The site on bacterial RlpA, a probable endolytic peptidoglycan transglycosylase, poses a problem of mixed chemistry. Its short strands and loops place hydrophobic side chains among arginines, aspartates and exposed backbone groups, so a binder has to cover nonpolar surface without leaving polar groups stranded. All structures and outcomes here are computed rather than measured, and real binding may differ.

Target sequence: MAISKRSVAFGAALFACMPIAYSEAADVRSTGLASWYQLPGRTACGQRHNPDAMTAAHRNLPCGTRLRVTNLSNGRSAVVTVVDRGPFVRGRIVDVSRGVARQIGLIQRGVGRVQIARM

Starting minibinder, 72 residues: SEEAEIMIKFFQKNPPYIKELFKQFQRELRNIREEEEDEEERKEKIEEAFEYFMDMMNRLFDRFLKEEAEEQ

Co-folded model of the target and the binder:
Amino acid sequence: MAISKRSVAFGAALFACMPIAYSEAADVRSTGLASWYQLPGRTACGQRHNPDAMTAAHRNLPCGTRLRVTNLSNGRSAVVTVVDRGPFVRGRIVDVSRGVARQIGLIQRGVGRVQIARM
Amino acid sequence: SEEAEIMIKFFQKNPPYIKELFKQFQRELRNIREEEEDEEERKEKIEEAFEYFMDMMNRLFDRFLKEEAEEQ
Repeated sequence: MAISKRSVAFGAALFACMPIAYSEAADVRSTGLASWYQLPGRTACGQRHNPDAMTAAHRNLPCGTRLRVTNLSNGRSAVVTVVDRGPFVRGRIVDVSRGVARQIGLIQRGVGRVQIARM
Repeated sequence: SEEAEIMIKFFQKNPPYIKELFKQFQRELRNIREEEEDEEERKEKIEEAFEYFMDMMNRLFDRFLKEEAEEQ
């Protein structure tokens, strides 16, 4: 079981298998599970985590990337900014802030299916 | 041991976050039990939920370690 992130090699090596020119695929969408979270301290992008800001964690999208996150159970959506890394579990494609979870109706369930689309 | 002291301090400084992570894990397990009827799929989802819980604990612990290094 991994205990420390000090031994974490960034997943940046994973993009080595995606050197394809995607000039025509600018509107890529993916679906998977999202949770909402609140962790103390600084996010991976260096910001103090604000649970009410419209932010998200993503495994490898650049800091500052804007996404539209749509809760597939109710169709509600929000525009979020990637400020953090993770989740690092297969099938989990994004973690969202409490503020985002409130807007897309994810608070009570805690986890749900979403679609994300890069803006 | 130094490792034991670090773990004790981690649990002393982060109780509300740790408690919330357990609540999220328990909620997820309840949803799986209530919604997934296929036993093999239920088992896989439970394993993934546990992996997510551990991922979040590791992320919390890493932030704790970074905060400790900055406070010295």

Two binder helices form the interface. On helix 1, Y17 lies against target Q38, L39 and P40, Q24 hydrogen bonds to the backbone of target W36, and E28 and E35 pair with target arginines. Helix 2 presents a row of side chains from E51 to R63. Each design is compared with its parent, the best design so far, beginning with this one. Mutations always refer to the binder.

## Design 1: Y52W/R59K/L60E

Should Y52W/R59K/L60E be adopted, the target is predicted to be held far more weakly. No reliable complex emerges. In the parent, Y52 and R59 both bond to target D95, while L60 rests on target L39 and P40. A bulkier ring, a shorter cation and a charge against nonpolar surface could each disrupt this face of helix 2.

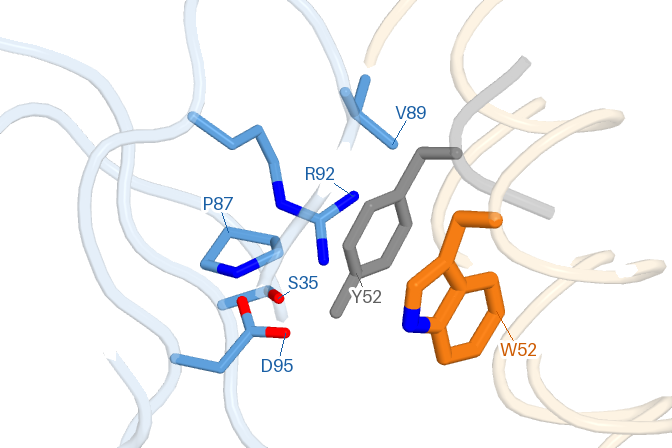
Y52W beside target S35, P87, V89, R92 and D95, with the old side chain gray, the new one orange and target residues blue. Throughout, dashed lines are the polar contacts of just the one model drawn; the text counts only contacts that most of the models share.

## Design 2: E28D

The E28D variant is expected to associate about as readily as the parent. The shorter acid on helix 1 gives up contact with target V111 but keeps the salt bridge to target R92, suggesting that the extra reach adds little. The parent stays.

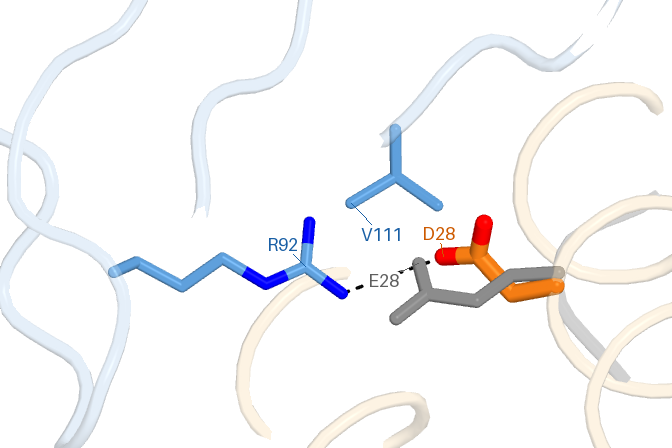
E28D with target R92 and V111.

## Design 3: R27N

The short version for R27N: little predicted change in binding. On helix 1, R27 only grazes target Q108, R109 and G110, whereas asparagine hydrogen bonds to the backbone of the first two. These bonds may simply replace ones made to water, and the mutation is not kept.

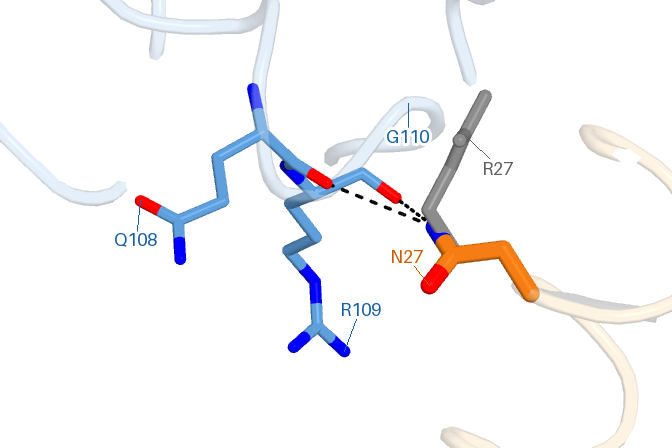
R27N near target Q108, R109 and G110.

## Design 4: N14A/Y17I/Y52F

Applied to the parent, N14A/Y17I/Y52F strongly disfavors predicted binding. A14 loses a glancing contact with target P40, and I17 retains that proline but no longer covers target Q38 and L39. F52 stays in much the same place, without the hydroxyl that bonded to target D95, and binder D55 now lies close to that same acid. Reduced coverage and a poorly satisfied charge are both plausible causes.

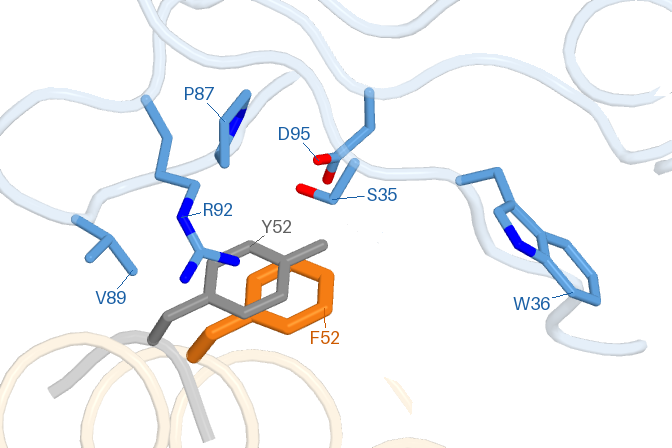
Y52F among target S35, W36, P87, V89, R92 and D95.

## Design 5: E35I/E48D/R63H

With E35I/E48D/R63H, the binder is expected to hold the target more weakly. I35 cannot form the salt bridge to target R109. H63 touches target P40 and G41 but lacks arginine's salt bridge to target D84 and its hydrogen bonds to the backbone of target L39, P40 and R42. Binder D48 and E47 gain salt bridges to target R90, apparently too little to compensate.

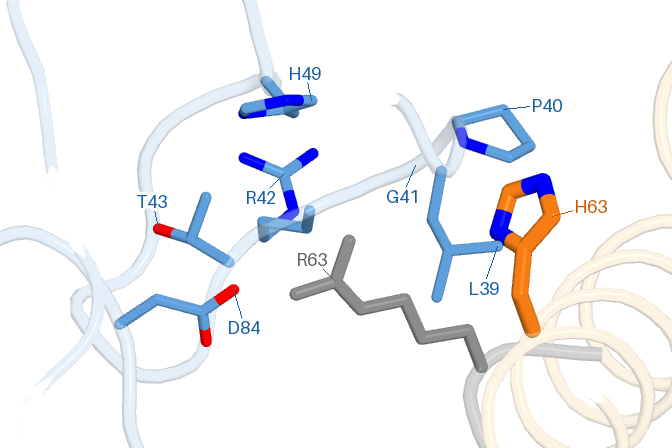
R63H with target L39, P40, G41, R42 and D84.

## Design 6: E20L/A49L/L60I

The E20L/A49L/L60I variant is predicted to associate far less readily than the parent, and it cannot be placed on the target with confidence. In the parent, E20 and A49 only brush target Q38 and R92, respectively. Leucine may crowd position 49, or the branching of I60 may fit poorly against target L39 and P40, but the cause is unresolved.

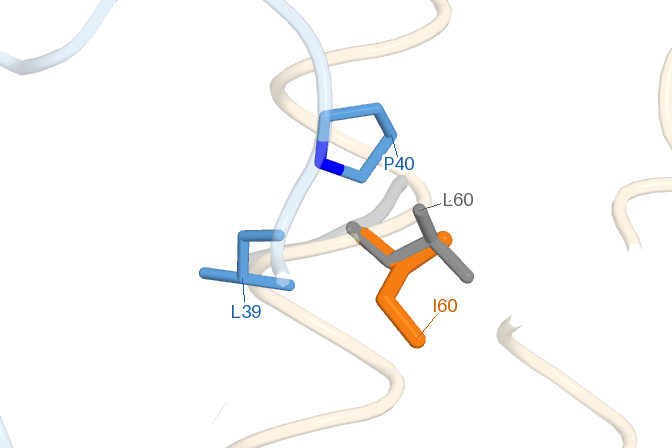
L60I beside target L39 and P40.

## Design 7: D62R

In short, D62R likely leaves modelled binding unchanged. Neither side chain at this helix 2 position makes a lasting target contact, which probably explains why reversing the charge is tolerated. The parent is retained.

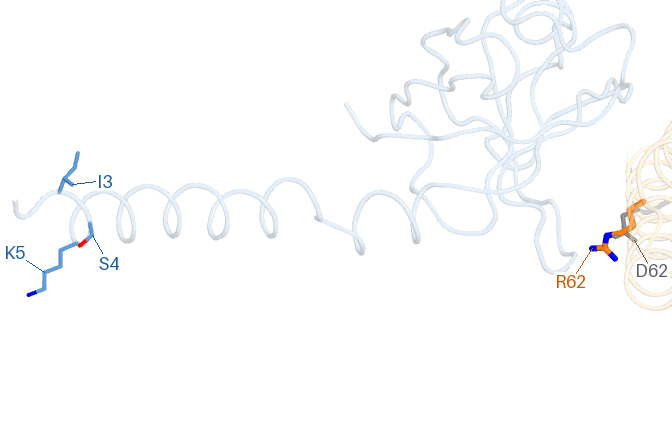
D62R with target I3, S4 and K5.

## Design 8: R63M

Introduced into the parent, R63M disfavors computed binding. Methionine still lies against target L39 and P40, but cannot reproduce the backbone hydrogen bonds or the salt bridge to target D84. Binder R59 picks up that acid, while D55 loses its bond to the backbone of target F88. This single mutation suggests that position 63 needs arginine's polar head as well as its length, consistent with the histidine in design 5.

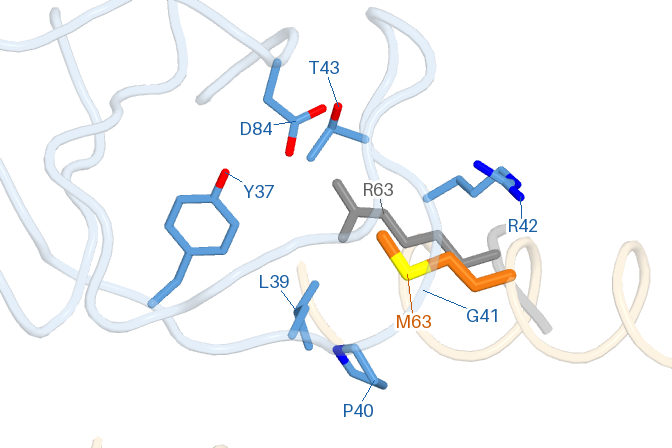
R63M among target Y37, L39, P40, R42 and D84.

## Design 9: E20F

Should E20F be adopted, a tighter hold on the target is predicted. Where glutamate hardly reaches target Q38, phenylalanine settles against target W36 and Y37. Binder R27 also gains a hydrogen bond to the backbone of target I107. The likely benefit is that helix 1 now covers aromatic surface that an acid is poorly suited to bury. This design becomes the parent.

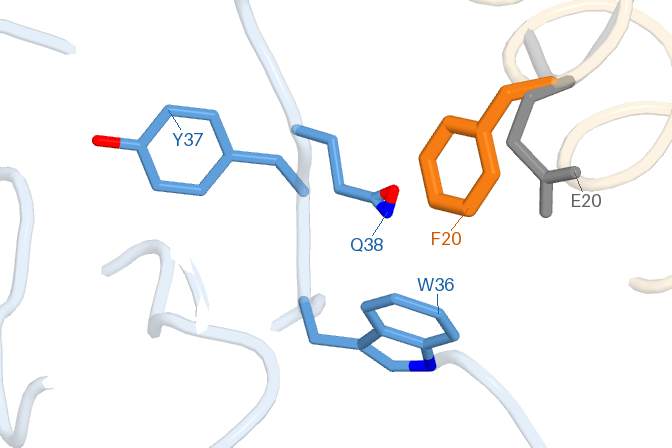
E20F with target W36, Y37 and Q38.

## Design 10: F20E/E35K/R59K

The F20E/E35K/R59K variant is expected to associate much less readily than the new parent. Reverting F20 removes the aromatic contact, and K35 puts a positive charge beside target R109 in place of a salt bridge. K59 keeps the bond to the backbone of target R85 but pairs with target D84 instead of D95. Design 9 implies that the reversion costs something, and the other mutations may add to it.

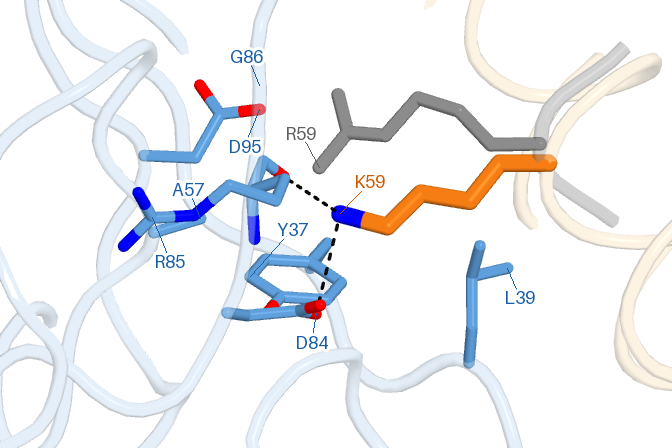
R59K among target L39, D84, R85 and D95.

## Design 11: Q24E/R27N/Y52V

The short version for Q24E/R27N/Y52V: far worse predicted binding. There is no dependable bound structure to inspect. Valine is probably too small to replace Y52 across target S35, P87 and R92, and it cannot hydrogen bond to target D95. E24 lacks the amide donor that glutamine can offer the backbone of target W36. R27N, neutral earlier, is the least likely culprit.

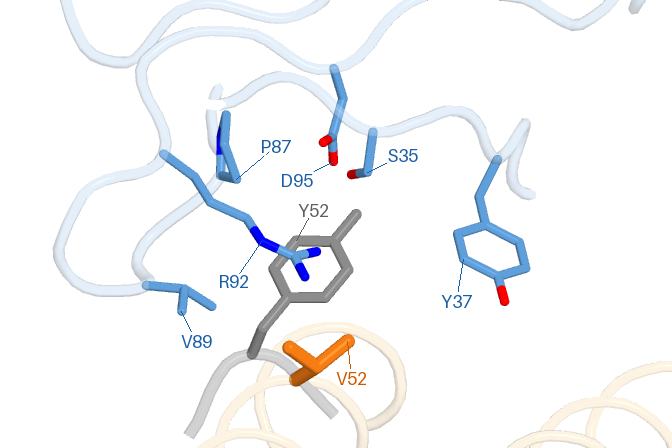
Y52V with target S35, Y37, P87, V89, R92 and D95.

## Design 12: R42Q

Applied to the parent, R42Q is predicted to be roughly neutral for binding. Binder position 42, on helix 2, has no persistent target contact as either residue, so its charge seems to matter little. The mutation is not carried forward.

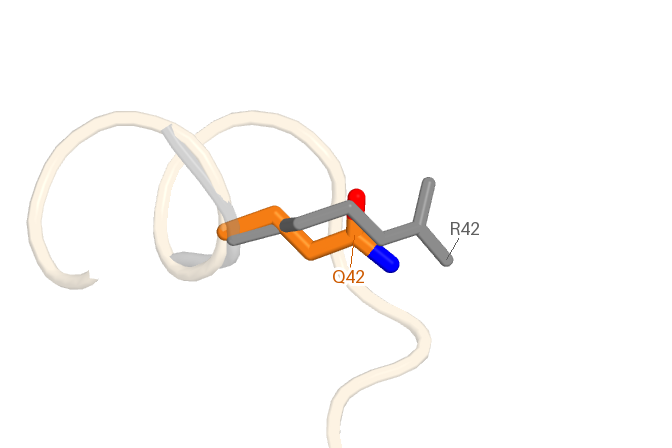
R42Q, with no target residue close enough to be drawn.

## Design 13: R27W

With R27W in place, the target is expected to be held far more weakly. Tryptophan lies against target Q108 and R109 but loses arginine's hydrogen bonds to the backbone of target I107 and Q108. Since asparagine is tolerated here in design 3, this loop appears to suit a polar partner better than a large, rigid ring.

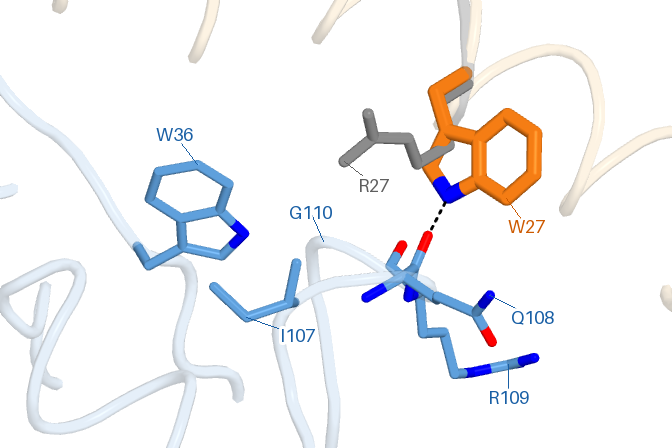
R27W near target W36, I107, Q108, R109 and G110.

## Design 14: E35F/D55E/L60Y

The E35F/D55E/L60Y variant is modelled as associating far less readily than the parent. F35 touches target R109 without pairing with its charge, E55 keeps target F88 but loses V89, and Y60 still covers target L39 and P40. On helix 1, F20 loses target Y37, and R27 loses target I107 and R109. The larger side chains may shift the binder's seating, though no single mutation can be blamed.

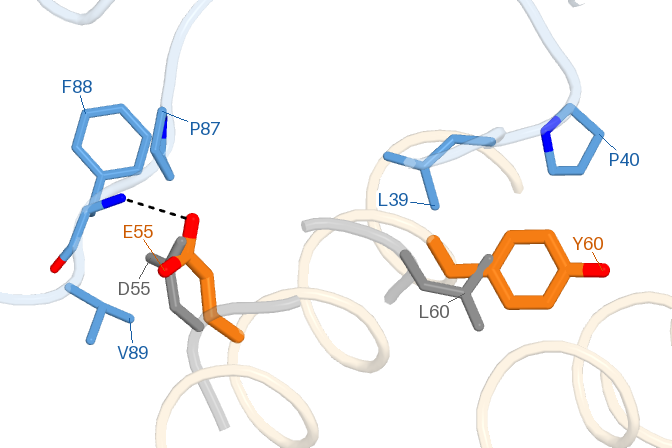
D55E/L60Y with target L39, P40, P87, F88 and V89.

## Design 15: N14D

In brief, N14D is predicted to bind worse. Both residues merely skim target P40, so the direct contacts do not explain the result. Elsewhere, binder Y17 and R63 gain bonds to the backbone of target L39, while F20 loses target Y37 and R27 loses target I107. The new charge may act indirectly, by repositioning helix 1.

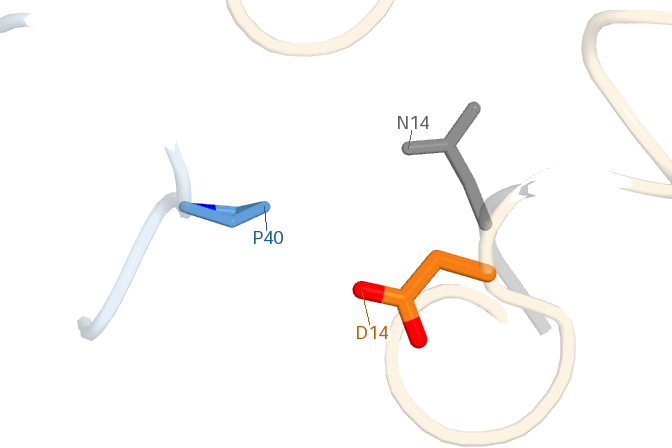
N14D beside target P40.

## Design 16: R27N/K43E/E51L

Added to the parent, R27N/K43E/E51L is about neutral for computed binding. N27 hydrogen bonds to the backbone of target R109, preserving a polar link to that loop. On helix 2, position 43 stays clear of the target, and L51 touches target V89 as glutamate does. The parent stays.

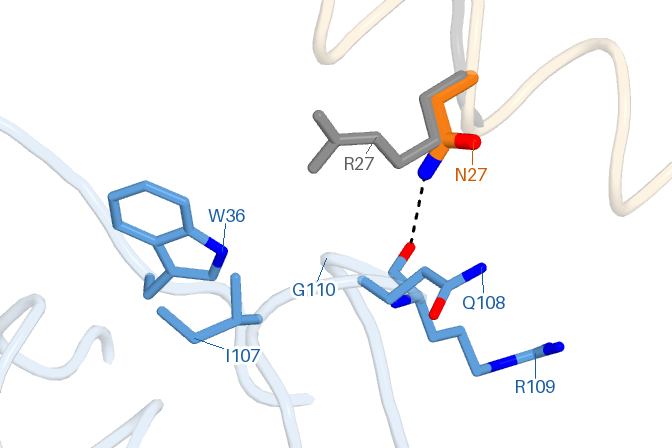
R27N with target W36, I107, Q108, R109 and G110.

## Design 17: L21I/E28D/N31F

Should L21I/E28D/N31F be adopted, the target is predicted to be held more tightly. On helix 1, F31 trades a hydrogen bond to the backbone of target R109 for contact with target L33, V111 and G112, and binder E34 gains a salt bridge to target R109. D28 still pairs with target R92, and I21 makes no steady contact. Nonpolar burial by F31 is the likeliest explanation, perhaps helped by D28 vacating target V111, but no variant isolates it. All three mutations are kept.

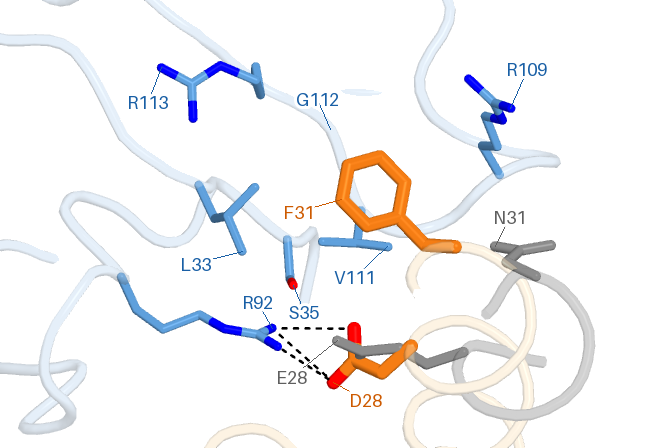
N31F/E28D among target L33, R92, R109, V111 and G112.

## What the target wants

Design 17 is the best overall. It carries E20F/L21I/E28D/N31F, has a confidently modelled interface, and is predicted to bind far better than the start.

Final sequence: SEEAEIMIKFFQKNPPYIKFIFKQFQRDLRFIREEEEDEEERKEKIEEAFEYFMDMMNRLFDRFLKEEAEEQ

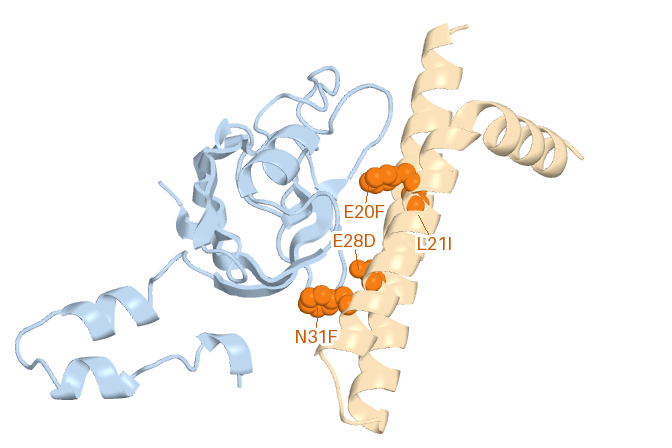
The final complex, with the target pale blue, the binder pale orange and side chains that differ from the start as orange spheres.

On helix 1, the predictions favor aromatic side chains over the target's nonpolar patches: F20 on target W36 and Y37, and, on less direct evidence, F31 on target L33 and V111 and Y17 on target L39 and P40. Between them, they favor backbone hydrogen bond donors, with glutamine at 24 and arginine or asparagine at 27. Either acid serves at 28 opposite target R92, while E34 and E35 pair with target R109.

On helix 2, they favor keeping the starting chemistry. R63, linking the target's loop backbone and D84, has the clearest support. Y52 and R59 satisfy target D95, D55 lies against target F88 and V89, and the nonpolar M56 and L60 cover target L39. M56 is untested, and positions 52, 55, 59 and 60 change only alongside other mutations, so their individual importance is inferred.

The predictions argue against tryptophan at 27, aspartate at 14 and replacing R63, and more tentatively against removing the acid at 35. Positions 42, 43, 51 and 62 tolerate the changes tried, with no expected gain in binding.